# Side-chain chemistry of a minibinder against an archaeal TRAM domain

A surface that mixes carboxylates, aliphatic side chains and exposed backbone poses a chemical problem: a binder must cover the nonpolar parts without leaving polar groups stripped of water and unpaired. Here that surface is formed by strands and loops of a TRAM domain-containing protein from a Desulfurococcaceae archaeon. All structures and binding effects described are computed, and none is measured.

Target sequence: MTKYRNYSDPYSVNVQRFSIYYDKNAKSKTPQVGDELTVKIVEVDEEGRGVGYYNDFKVVIPRAVLGEKVRVVVKKVEGRALHASVIERFGVSRK

Starting binder sequence: SSLESIIIAIARRINRSVVRTIRRLRRRNKGLSKKGKERARRREKSIIKAANRITLRLIDLLN

Structure prediction before any mutation:
Amino acid sequence: MTKYRNYSDPYSVNVQRFSIYYDKNAKSKTPQVGDELTVKIVEVDEEGRGVGYYNDFKVVIPRAVLGEKVRVVVKKVEGRALHASVIERFGVSRK
Amino acid sequence: SSLESIIIAIARRINRSVVRTIRRLRRRNKGLSKKGKERARRREKSIIKAANRITLRLIDLLN
């Protein structure tokens, strides 16, 4: 299959060189308050809030429906968890 | 579609019901020991799991 397609060029080669080449998305930082994300609700937490994932971050979204795809705005950042509110709903799907 | 709208409405009602149930249980369970609270949390997770199964089956009706 991918012999050295995954020679880890995107992930393990000279980061400094690739950082220059990938400057457009060189910021690998935590989403900030006010940022908008599009997420799919894949679970519901212990408080009945919808949960989606954005990269390595858990996005907690009150009043979101399981299976729903939503645009949200980040309201609070707590480590690897984001708390966000729905600003647009795109519908539901089973995946 | 009108089927999708109905399913979304039912899913929202299920979610609201779960939220109310968990809030009520947490108020009743404030005085529990550490082990009691762990047991209550497992019950809360079971309630969420059951509700999620129902919601996913409803969503399956869209295809």

The starting binder has 63 residues and two helices, and it cannot be reliably placed on the target. Each design is made from the best design so far, and only predicted improvements are carried forward.

## The helices and the centre of the site

R41N/I48K changes two residues of binder helix 2, Arg41 and Ile48, whose starting contacts are unknown. The variant will presumably bind on par with the starting design, which is retained. Its placement remains uncertain, so neither mutation can be interpreted structurally.

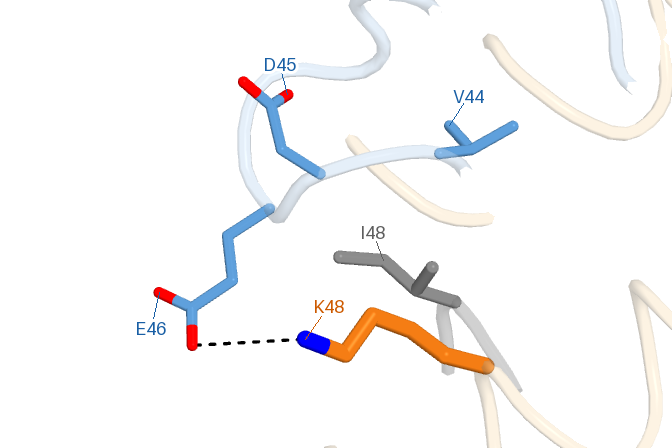
I48K with target Val44, Asp45 and Glu46; close-ups show the old side chain in gray, the new in orange and target residues in blue. These views use one predicted model apiece and draw its polar contacts as dashes; a bond that most other predictions lack is treated as absent in the text.

N15Q lengthens binder Asn15, a helix 1 residue with no assignable contacts, by one methylene. It yields a binder predicted to grip the target more firmly, and is kept. The complex is now well defined: Gln15 rests against target Val44 and hydrogen-bonds to the backbone of Gly48, Ala64 and Leu66. The extra length probably lets the amide bridge these two target segments.

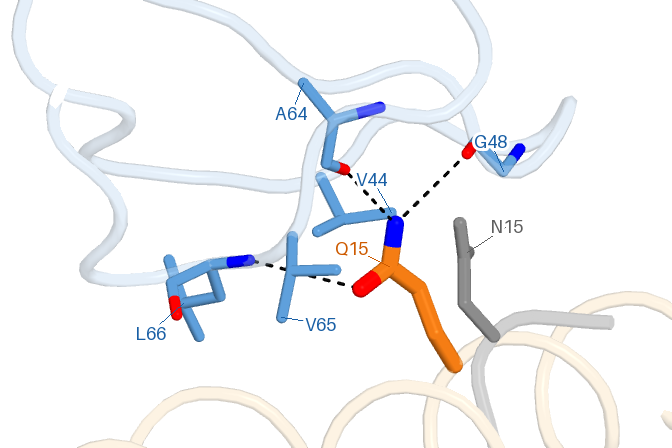
N15Q with target Val44, Gly48, Ala64, Val65 and Leu66.

R12I replaces binder Arg12, which extends from helix 1 over target Val65, near the like charge of target Arg89. Bearing this mutation, the binder is predicted to bind less strongly. It no longer has a dependable placement, suggesting that a branched hydrocarbon cannot stand in for arginine even beside a valine.

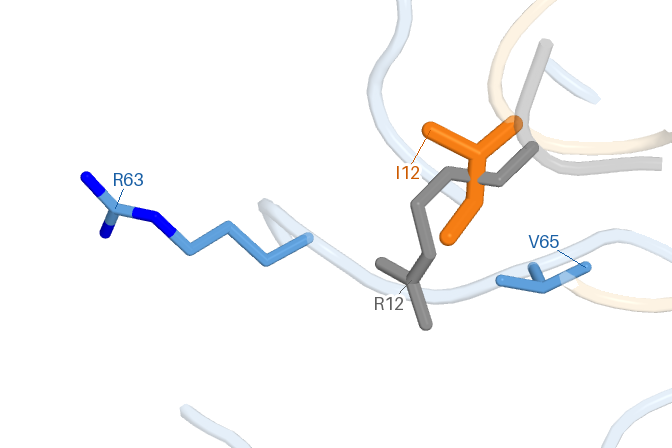
R12I with target Arg63 and Val65.

## The acidic loop and the periphery

E44Y puts an aromatic ring in place of binder Glu44, a helix 2 residue without a persistent target partner. The predicted effect is roughly neutral. Tyr44 also stays free. Elsewhere, binder Arg26, Ile48 and Ile59 gain contacts with target Glu46, Val44 and Val92, respectively, while binder Val19 leaves target Glu47, with no evident net benefit.

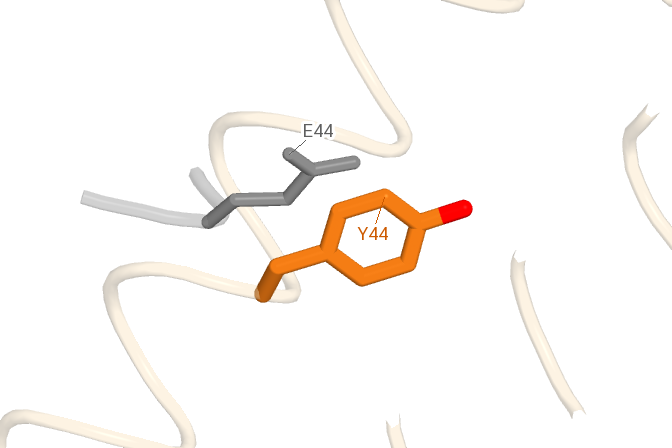
E44Y, with no target residue near enough to draw.

K45E reverses the charge of binder Lys45 in helix 2, which grazes target Glu46. Modelled in complex, the variant is seemingly no different as a binder. Glu45 makes no lasting contact, and binder Ile22 now meets target Glu46. The new carboxylate may stay far enough from the acidic loop to cost little.

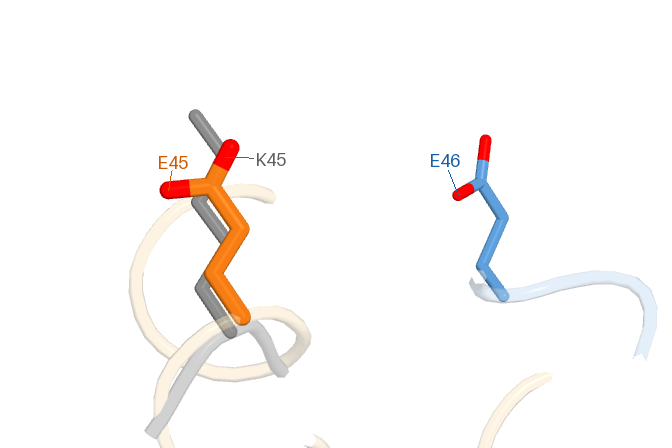
K45E with target Glu46.

R23H alters binder Arg23 in helix 1, which only brushes target Glu47. The variant will presumably match the best design so far. His23 does not engage the target, so the original contact probably contributes little.

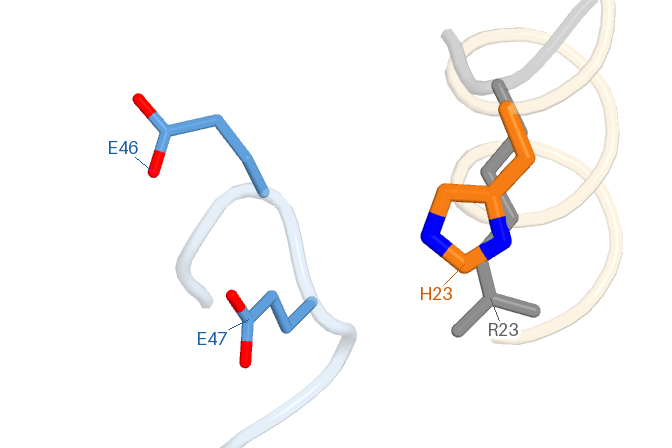
R23H with target Glu46 and Glu47.

V18T exchanges a methyl for a hydroxyl on binder Val18, a helix 1 residue with no sustained target contact. It yields a binder expected to hold the target more firmly, and is carried forward. Thr18 makes no steady contact either, but binder Arg26 gains a salt bridge to target Glu47, and binder Lys45 and Ile48 settle against target Glu46 and Val44. The benefit appears indirect, perhaps through a shift in how the helices sit.

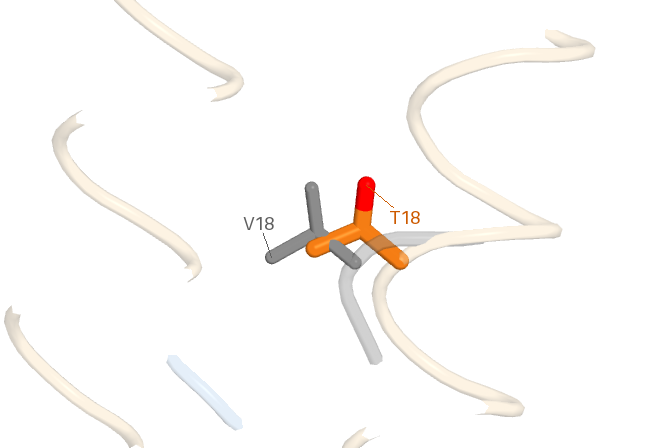
V18T, with no target residue within drawing range.

## The surfaces around target Val65 and Val92

R12M substitutes a flexible, neutral chain for binder Arg12, which still lies on target Val65 near Arg89. The predicted effect is strongly unfavorable. Met12 preserves the Val65 contact, but target Val44 loses both its packing with binder Ile48 and its backbone hydrogen bond with binder Asn52. Arginine may therefore help to orient the whole binder.

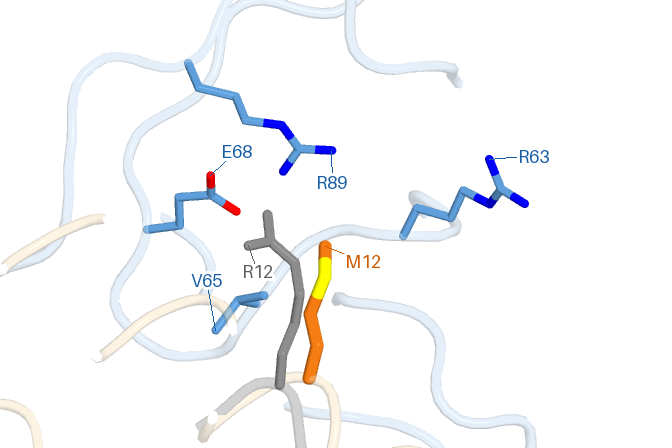
R12M with target Arg63, Val65, Glu68 and Arg89.

R12E gives the same binder position, beside target Val65, a charge opposite to that of target Arg89. The modelled variant is seemingly a weaker binder. Glu12 still touches Val65, but no salt bridge appears, and binder Ile59 loses contact with target Ser93. Since isoleucine, methionine and glutamate all fall short, arginine's length and charge may suit this region, which also contains target Glu68. The contacts alone do not establish why.

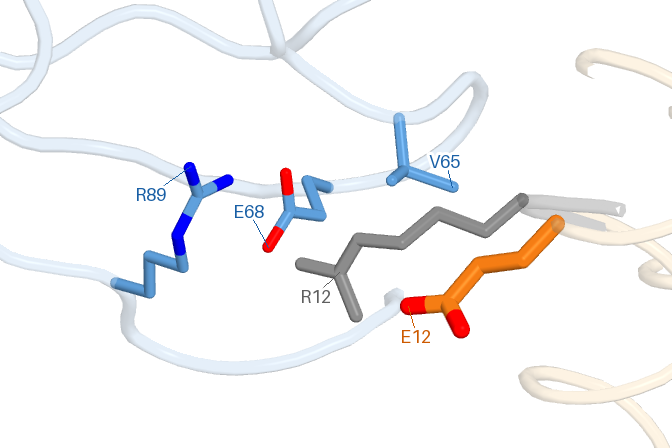
R12E with target Val65, Glu68 and Arg89.

E4W/A11V enlarges two residues of binder helix 1: Glu4, which lies against target Val92 and hydrogen-bonds to its backbone, and Ala11, which just reaches target Val65. With both mutations, the binder is predicted to bind far less strongly. No reliable arrangement of the complex remains. Crowding is a plausible cause, but either position could be responsible.

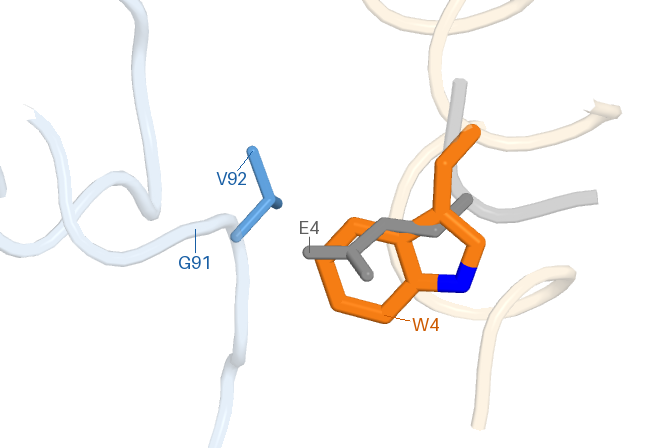
E4W with target Gly91 and Val92.

E4S/N63Y shortens binder Glu4 at target Val92 and replaces the binder's terminal Asn63, in marginal contact with target Arg94. The predicted effect is strongly favorable, and both mutations are kept. Ser4 retains the packing and backbone hydrogen bond at Val92. Tyr63 lies across target Val92 and Arg94, and hydrogen-bonds to the latter through its own backbone. Binder Ile7 gains contact with target Val92, and binder Ile8 with target Val65 and Gly91, while binder Ile59 and Asp60 release the target's tail. A small residue may let helix 1 approach more closely while the ring covers nonpolar surface, although their contributions cannot be separated.

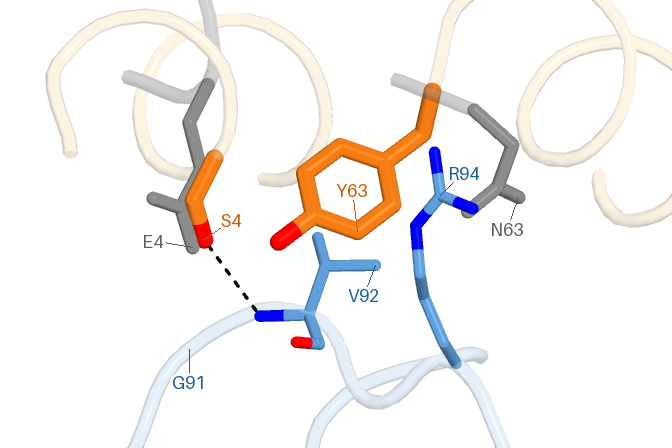
E4S/N63Y with target Gly91, Val92 and Arg94.

## The rim at target Glu46 and Glu47

R23K conserves the charge of binder Arg23, which still skims target Glu47. The variant will presumably bind about as well as the best design so far. Lys23 finds no stable partner, and binder Asn52 parts from target Glu43. As with histidine, the position appears tolerant.

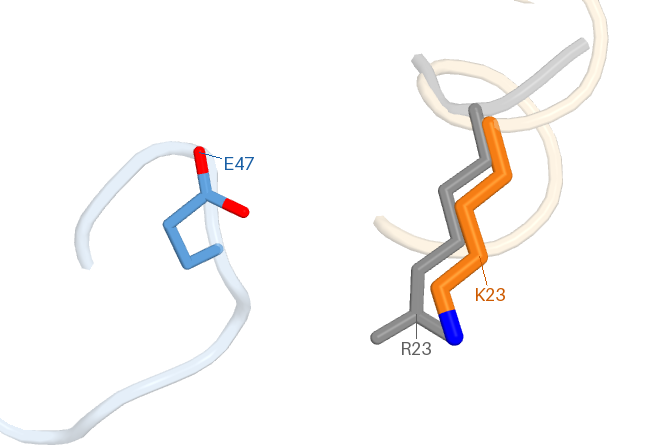
R23K with target Glu47.

R41Y/E44Y places two tyrosines on binder helix 2, where Arg41 has no regular partner and Glu44 now lightly touches target Glu46. It yields a binder predicted to grip about as firmly, and is not adopted. Tyr41 leans on and hydrogen-bonds to Glu46, while Tyr44 remains marginal. Losses may offset this gain: binder Gln15, Arg26 and Asn52 give up interactions with target Gly48, Glu47 and Glu43, respectively.

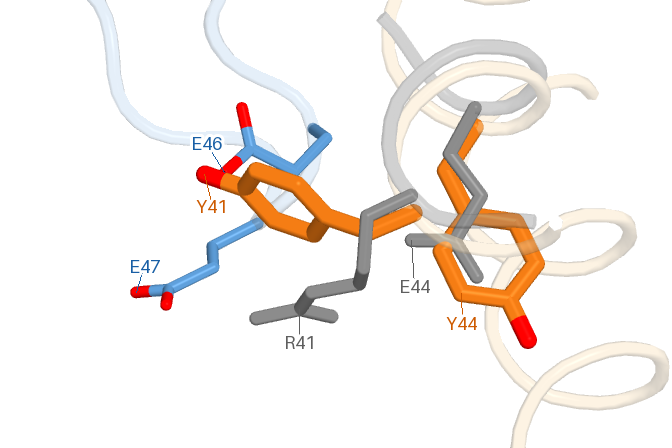
R41Y/E44Y with target Glu46 and Glu47.

## The ends of the interface and target Leu66

S4M/R26Y replaces binder Ser4, hydrogen-bonded to the backbone of target Val92, and binder Arg26, salt-bridged to target Glu47. Bearing these helix 1 mutations, the binder is expected to bind much less strongly. Its position on the target becomes uncertain. Removing polar anchors at both ends of the helix could explain this, but neither mutation is tested alone.

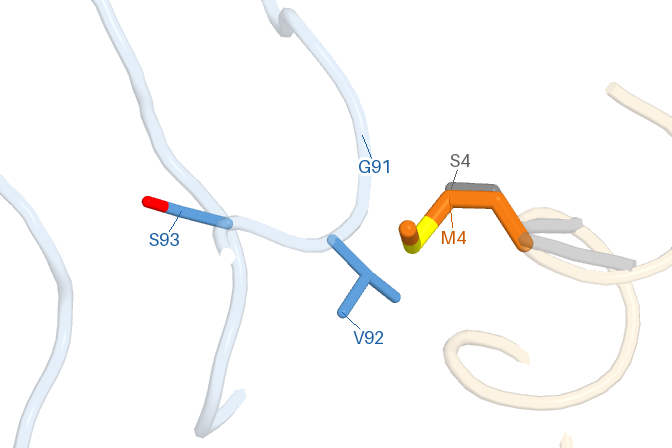
S4M, laid onto the earlier design's pose, with target Gly91, Val92 and Ser93.

T55W introduces an indole at binder Thr55, where helix 2 meets target Leu66. The computed effect is strongly unfavorable. The binder can no longer be placed with confidence, probably because the space beside Leu66 cannot accommodate so large a ring.

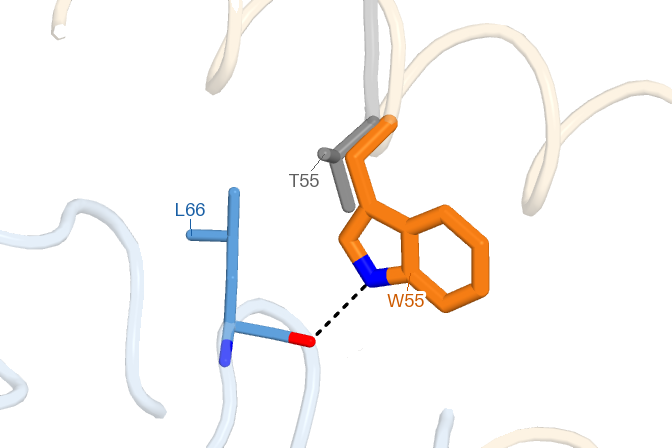
T55W with target Leu66.

R12M/Y63F replaces binder Arg12 at target Val65 and removes the hydroxyl from binder Tyr63, which covers target Val92 and Arg94. Modelled in complex, the variant is seemingly a weaker binder. Met12 keeps the Val65 contact, and Phe63 lies along target Val92, Ser93 and Arg94 without the backbone hydrogen bond. Binder Arg41 gains a salt bridge to target Glu46, but binder Ser4 loses its packing with target Val92, and binder Gln15 its bond to target Gly48. The earlier R12M result makes methionine a likely contributor, while the effect of Y63F alone is unknown.

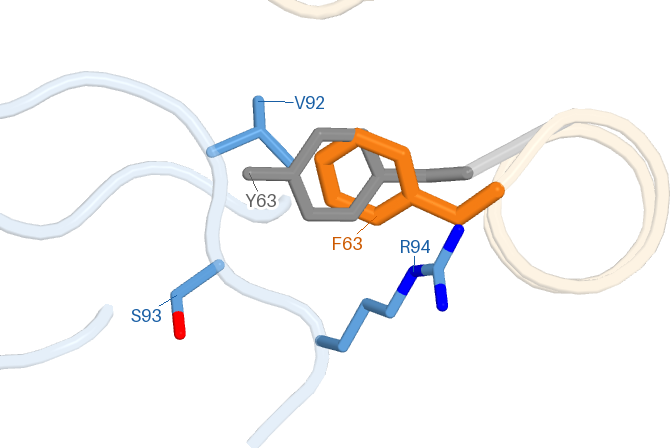
Y63F with target Val92, Ser93 and Arg94.

## The interface as a whole

The best design overall carries E4S/N15Q/V18T/N63Y. It is predicted to bind far better than the starting design, with a confidently modelled interface.

Final binder sequence: SSLSSIIIAIARRIQRSTVRTIRRLRRRNKGLSKKGKERARRREKSIIKAANRITLRLIDLLY

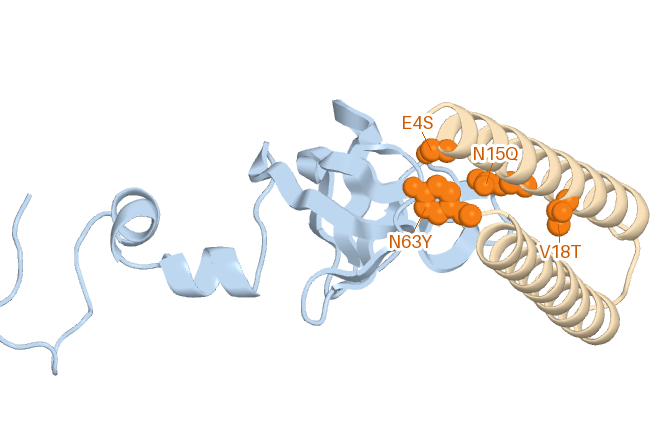
The final complex, with the target in pale blue, the binder in pale orange and side chains that differ from the start as orange spheres.

The predictions favor a binder that pairs polar side chains with the target's backbone and surrounds them with closely fitted packing. At the centre, binder Gln15 bonds to target Gly48, Ala64 and Leu66, and binder Asn52 to target Val44. Binder Ile48 covers target Val44, while binder Thr55 and Leu56 meet target Leu66. Around target Val92, the favored binder combination is a small, polar Ser4 with an aromatic Tyr63, supported by Ile7 and Ile8. At the acidic loop, binder Arg26 pairs with target Glu47, and binder Val19, Ile22 and Lys45 add packing.

Within the binder, the predictions also favor arginine at position 12, despite the nearby like charge, and threonine over valine at position 18, outside the contact surface. They disfavor tryptophan at 55 and both double mutations that put a large hydrophobic residue at 4. The mutations tried at binder positions 23, 41, 44 and 45 bring no predicted gain, even where they add contacts.